# Side-chain changes in a minibinder against a Parcubacteria DUF4446 protein

The surface covered by the binder was a largely hydrophobic stretch of β-strands, bordered by charged side chains, loops and a helix, on a DUF4446 domain-containing protein from the Parcubacteria group. The starting minibinder laid four helices, within 87 residues, across it. All structures and binding effects described here were computed, not measured.

Target sequence: MGIFKREKPAEVSSKELVRRVLELEAKLEQTNEELNGLKKHMQGALSRVGITRFNPFREIGGDQSFSIALLDDRRNGVVITSYYGREHRIYAKAIQNGVSEHELTEEEKEAVNQAIGKAK

Starting binder: GDEDEALLEALNEEYEFDSDDDDDDDDDKKQFELMFKIMIKIAKAASNGKNEEALELLMELVNLPKDGGMKESAEALQSVPKILLNQ

This is the structural model for those sequences.
């Protein structure tokens, strides 16, 4: 369909306006359906969560470090670890099919296993 | 569930950050605090079954600027949308 950027107002008939409105409504409906499909796919992606709290240093305070696993039903996602101590650091490792290319700490493995075992 | 929410609330209450450290101009400390707060919100939303909210917050975390010692973690975070969308 060739749509020009500008129109001659006096030459646009009521039939042409109705046709254009119907066409725009159809395109909007199609776009909304595609957006909703993507949203549903991504919303299912964060259905599984696991959380483990730990203290890598036993000097002061309680367990203030933690690992969070966020996985979809295919066991894809991420594990994120926040360290509280002499340094404040955040680490993230990608998870594909329940495994990572990087070695997981025991706390990260526990968080991932919790996420895998939780039903939505 | 309820146990996860109590754990997350305890973590949020135990973490205190000094926001008056302007002389260092240390963006790493400010970035850590922001990422930590977002991580807690993600975990709370996901634990309560608010998957749309958790996804929006995760995307916010993914889009934050990350430099220096966060480079490897930034790469892992940036791969998450592709992994979740790949069937």
């Amino acid at each position: 369909m060739g749509i020009f950027k500008r129109e001659k107002p006096a030459e646009v008939s009521s039939k042409e306006l109705v046709r254009r409105v119907l066409e725009l409504e159809a395109k909007l409906e199609q776009t909304n359906e595609e957006l909703n499909g993507l949203k549903k796919h991504m919303q299912g992606a964060l259905s599984r969560v696991g959380i483990t709290r730990f203290n890598p240093f036993r000097e002061i305070g309680g367990d203030q470090s933690f690992s969070i696993a966020l996985l979809d039903d295919r066991r894809n996602g991420v594990v994120i670890t926040s360290y509280y101590g002499r340094e404040h650091r955040i680490y993230a490792k990608a998870i594909q099919n329940g495994v990572s290319e990087h070695e997981l700490t025991e706390e990260e493995k526990e968080a991932v296993n919790q996420a895998i075992g939780k039903a939505k | 569930g309820d146990e996860d929410e109590a754990l997350l609330e305890a973590l949020n209450e135990e973490y205190e950050f000094d926001s008056d450290d302007d002389d260092d101009d240390d963006d790493d400390k400010k970035q850590f605090e922001l990422m930590f707060k977002i991580m807690i919100k993600i975990a709370k939303a996901a634990s309560n079954g608010k998957n749309e909210e958790a996804l929006e917050l995760l995307m916010e975390l993914v889009n934050l600027p990350k430099d220096g010692g966060m480079k490897e973690s930034a790469e892992a975070l940036q791969s998450v949308p592709k992994i979740l969308l790949n069937q």

Each step changed the working design, the best binder up to that point, and was judged against it.

## Step 1: E14K

E14K was read as a probable large loss in affinity. Binder Glu14, in helix 1, had formed a salt bridge with target Arg53 and rested against Gln64. The variant could not be placed reliably, but lysine plausibly turned the only charge pairing with Arg53 into repulsion. The change was discarded.

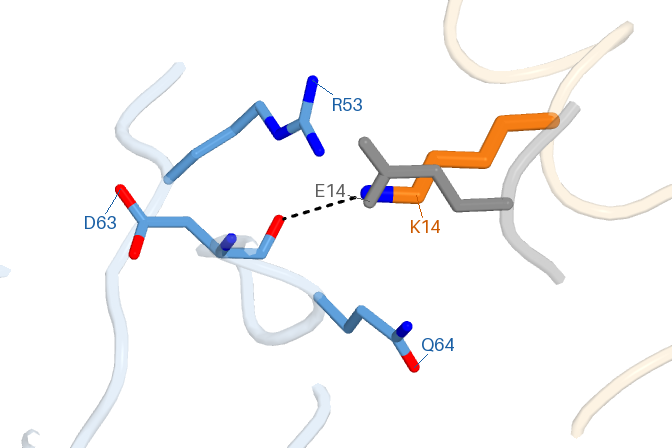
E14K near target Arg53, Asp63 and Gln64, with the old side chain gray, the new one orange and target residues blue. These views use one predicted model apiece and draw its polar contacts as dashes; the text counts only contacts that most of the models share.

## Step 2: F32Y, L58Q, E72Q and V80A

These changes weakened predicted affinity and were dropped. The binder shifted: its Tyr32 kept target Ile90 but lost His88 and Arg89, and its smaller Ala80 no longer reached target Val78. Binder Gln58 gained hydrogen bonds to the target backbone, apparently without making up for the losses.

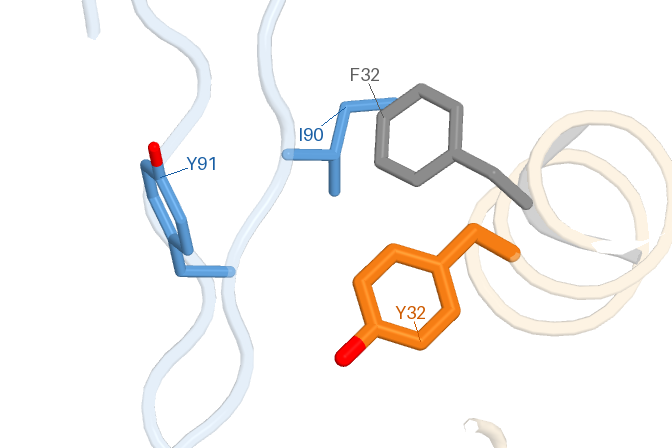
F32Y near target Ile90 and Tyr91, with the old binder overlaid on the new pose.

## Step 3: M39T

The M39T variant was predicted to bind better and became the working design. In helix 2, threonine retained methionine's contacts with target Phe66 and Ile80 but gave up Ile90. A compact side chain may have fitted the strands more comfortably, although the contacts did not clearly explain the gain.

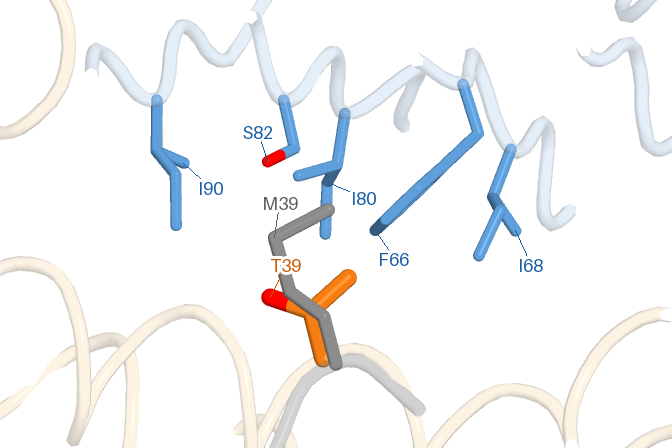
M39T among target Phe66, Ile68, Ile80 and Ile90.

## Step 4: F32P, S47M, L58M and M70F

Following these changes, the complex showed impaired computed binding, and none was kept. Binder Pro32 touched only target His88, losing Arg89 and Ile90, and may have distorted helix 2. Binder Met47 and Phe70 did settle against target Val49 and Ile90, respectively.

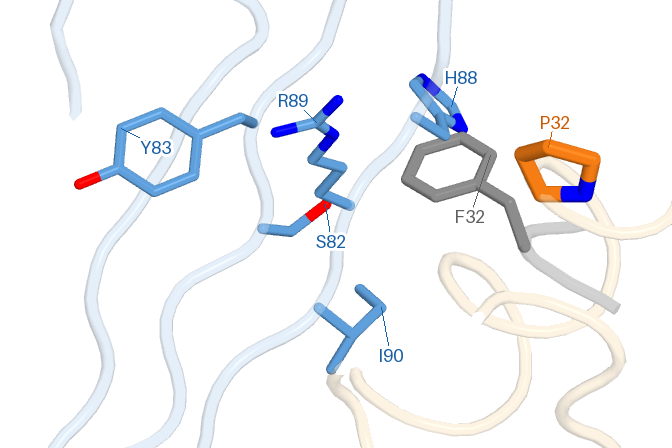
F32P beside target His88, Arg89 and Ile90.

## Step 5: D4K, A10D, F36Y and A46V

The prediction for this set was a gain in affinity, and it was carried forward. Binder Lys4 added a hydrogen bond to the backbone of target Val49, and Asp10 formed a salt bridge with target Arg53, which alanine had only grazed. Binder Tyr36 kept target Phe66 and added Ser82, while the bulkier Val46 filled space against target Leu46, Ser47 and Val49. No single change could be credited.

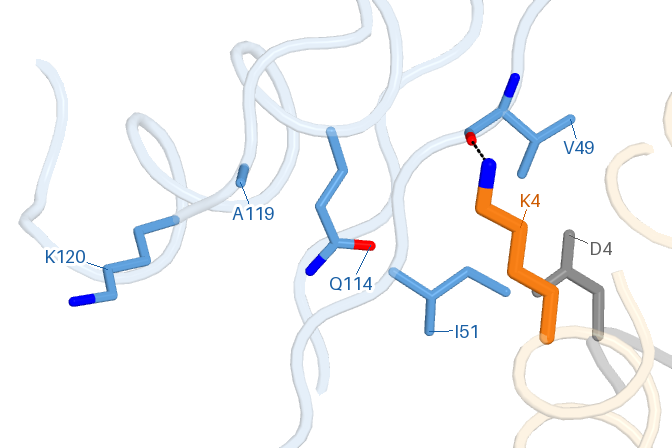
D4K near target Val49, Ile51 and Gln114.

## Step 6: L11V, V46P and P81K

Together these changes sharply weakened predicted affinity and were rejected. Binder Leu11 had lain against target Arg53, Gln64 and Phe66, and binder Pro81 against target Met42. No reliable pose emerged, so lost packing and a proline disrupting helix 2 remained only possible causes.

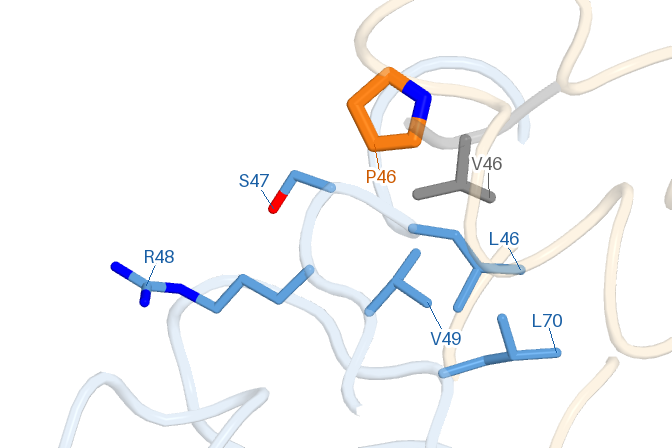
V46P overlaid on the earlier pose, near target Leu46, Ser47 and Val49.

## Step 7: L8A, Y36H, E52Y and I83V

This variant was expected to bind far worse and was set aside. Shortening binder Leu8 removed its contact with target Ile51, and other helix 1 contacts also disappeared, suggesting a loosened helix. Binder His36 still met target Phe66 and hydrogen-bonded to Ser82, while the other changed positions kept their partners.

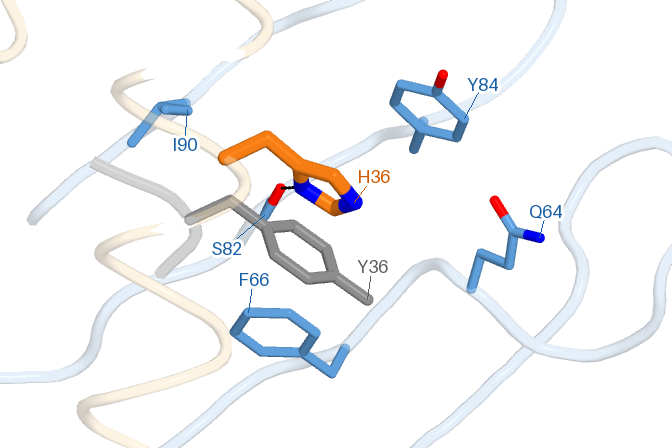
Y36H among target Phe66, Ser82 and Tyr84.

## Step 8: L7V, E14R and Y36F

After these changes, modelled binding was essentially unchanged, and the working design stood. Binder Val7 lost target Ile51, and Phe36 lost target Ser82. Binder Arg14 brought a like charge near target Arg53 but hydrogen-bonded to the Gly61 backbone, perhaps in compensation.

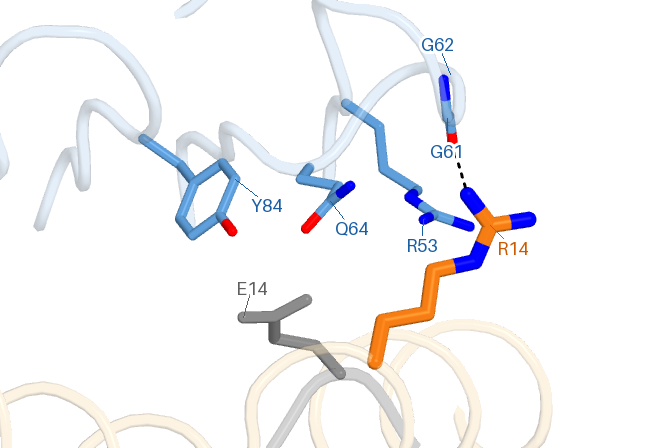
E14R near target Arg53, Gly61 and Gln64.

## Step 9: I83R

I83R was assessed as a probable loss in affinity and was not adopted. In helix 4, arginine kept isoleucine's contact with target Asn76, lost Gln96 and formed a salt bridge with Asp72. Contacts with target Ser82 and Gln43 vanished elsewhere, possibly outweighing the new pairing.

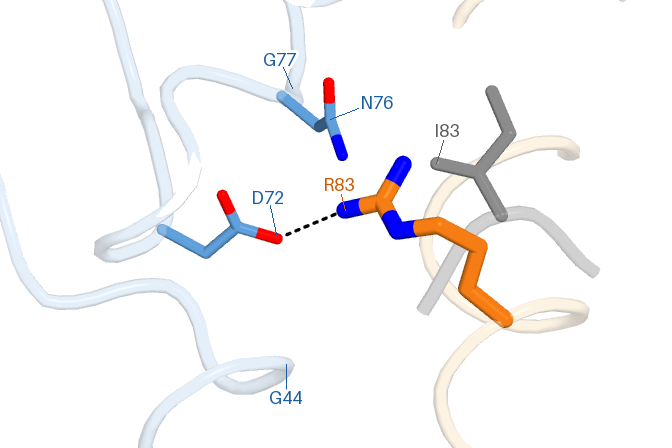
I83R near target Asp72 and Asn76, with the old binder overlaid on the new pose.

## Step 10: L8A, L11Q and F32Y

This combination greatly reduced predicted affinity and was discarded. Binder Ala8 and Gln11 let go of the patch around target Ile51 and Phe66, Tyr32 only brushed target His88 and Ile90, and the binder shifted. Smaller or more polar side chains seemed poorly suited to these nonpolar surfaces.

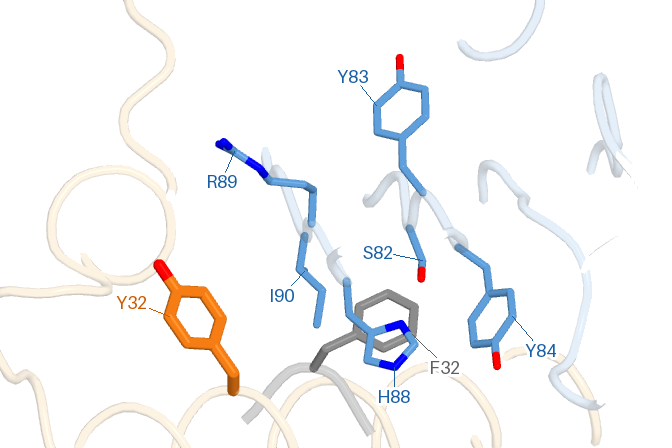
F32Y near target Tyr84, His88, Arg89 and Ile90.

## Step 11: L8K, F17E and L55A

The resulting variant bound far worse in the prediction and was rejected. Binder Leu8 had covered target Ile51, and Leu55 target Met42 and Gln43, whereas binder Phe17 had no lasting partner. Losing the leucines was a plausible cause, but there was no dependable pose to confirm it.

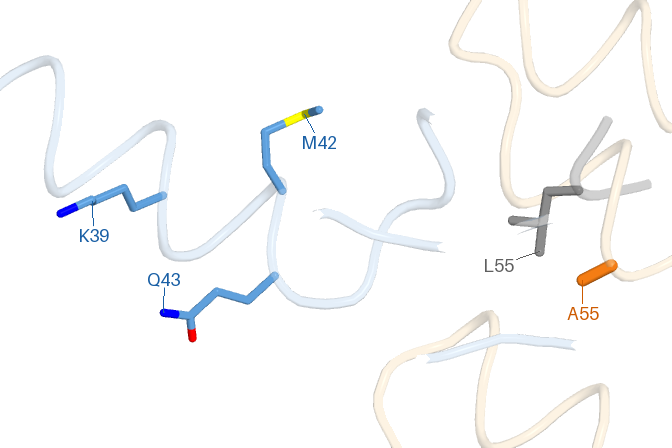
L55A beside target Lys39, Met42 and Gln43.

## Step 12: E52Q, L85K and Q87N

With these changes, computed binding stayed about level, so the working design was retained. Binder Gln52 lost target Gln43, Lys85 left target Leu38, His41 and Met42, and binder Asn87 preserved a backbone hydrogen bond to target Arg74. The lost contacts with the target's helix appeared dispensable.

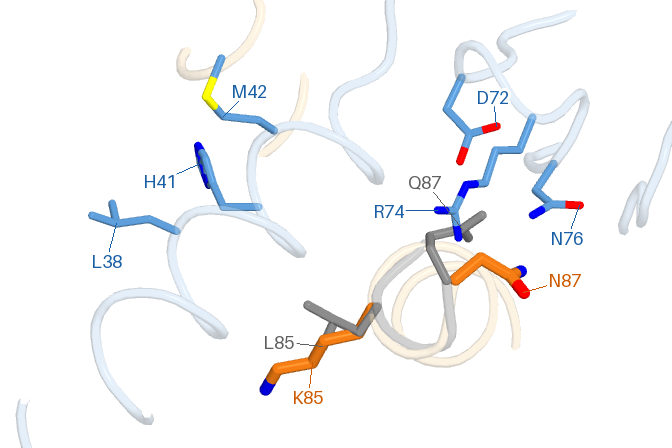
L85K and Q87N near target Leu38, His41, Met42 and Arg74.

## Step 13: E14K, P65M and I83R

This set registered as a probable gain in affinity and entered the working design. Binder Met65 reached target Ile90 and Tyr91, where proline had made no lasting contact. Binder Arg83 again paired with target Asp72, while Lys14 gave up a hydrogen bond to target Gln64.

E14K and I83R had each fared badly alone, making Met65 a plausible contributor, though it was never isolated. Lys14 may have become tolerable because binder Asp10 now paired with target Arg53.

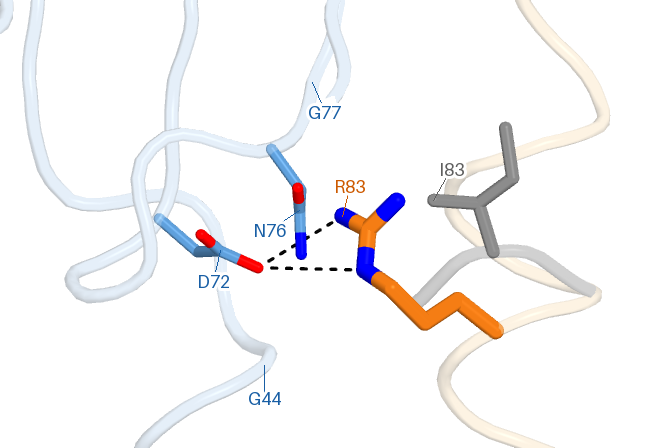
I83R beside target Asp72, Asn76 and Gly77, with the old binder overlaid on the new pose.

## Step 14: L61M, S73R, R83K and L84Q

These changes severely weakened modelled affinity and were dropped. Binder Ser73 had hydrogen-bonded to the backbone of target Ala92, whereas arginine sat near the like-charged target Arg89. The pose moved and binder positions 76, 83 and 84 lost their partners, suggesting that helix 4 had been dislodged.

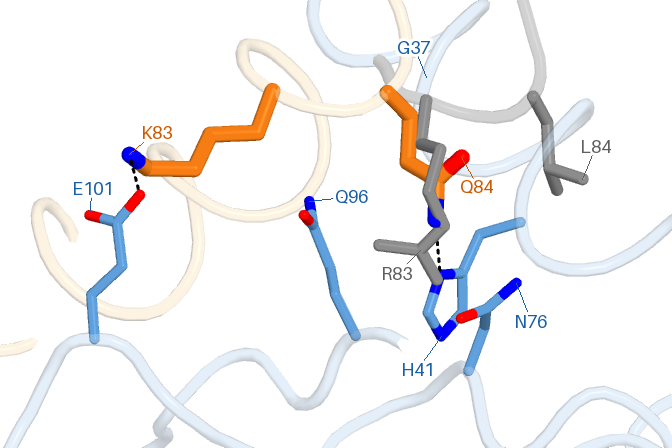
R83K and L84Q near target His41, Asn76 and Gln96, with the old binder overlaid on the new pose.

## Step 15: D2A, M59A and M70D

This variant was predicted to bind about equally and was not kept. Binder positions 2 and 59 stayed off the interface. Binder Asp70 only skimmed target Ile90, where methionine had rested, implying that this loop contact mattered little.

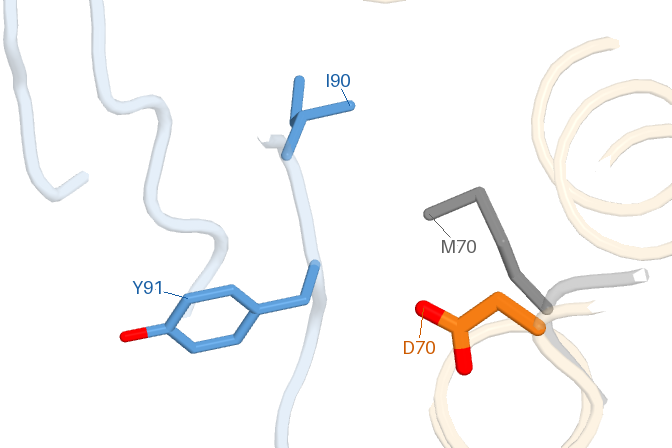
M70D beside target Ile90 and Tyr91.

## Step 16: K29I

Following K29I, computed binding was much the same, and the change was not adopted. Neither side chain at this helix 2 position steadily engaged the target.

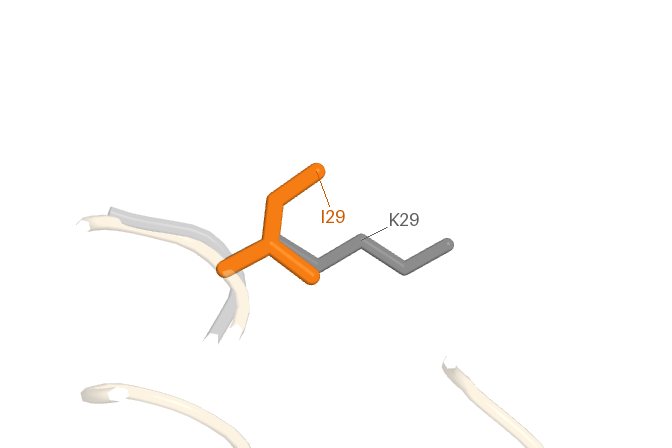
K29I, with no target residue close enough to be drawn.

## The final design and the target's preferences

The best design carried D4K, A10D, E14K, F36Y, M39T, A46V, P65M and I83R. It was predicted to bind far better than the starting binder, with a confidently modelled interface.

Final binder: GDEKEALLEDLNEKYEFDSDDDDDDDDDKKQFELMYKITIKIAKAVSNGKNEEALELLMELVNLMKDGGMKESAEALQSVPKRLLNQ

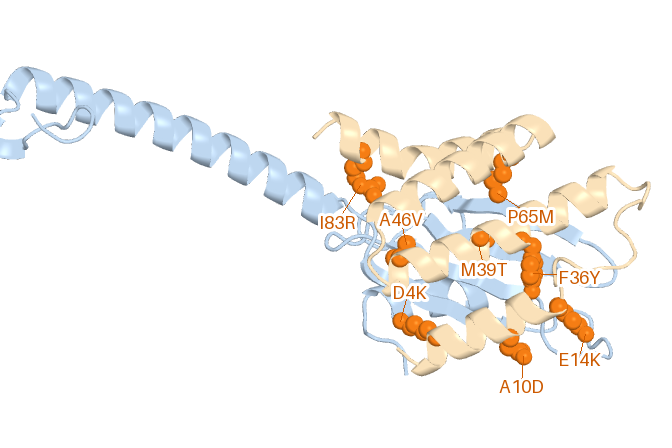
The final complex, with the target pale blue, the binder pale orange and side chains differing from the start as orange spheres.

The predictions favored hydrophobic coverage of the strands: binder Leu8 and Leu11 over target Ile51 and Phe66, and binder Phe32 and Met65 around target Ile90. Compact side chains suited binder positions 39 and 46, with threonine at 39 the only gain shown in isolation. The favored polar contacts were an acidic partner for target Arg53 and hydrogen bonds from binder Lys4, Tyr36 and Ser73 to the target backbone. A salt bridge to target Asp72 was not sufficient alone.

The predictions disfavored small or polar replacements for binder Leu8 and Leu11, tyrosine at position 32, prolines in helix 2, arginine at position 73, and lysine at position 14 when target Arg53 had no other acidic partner. Most of these preferences were inferred from grouped changes and remained tentative for individual residues.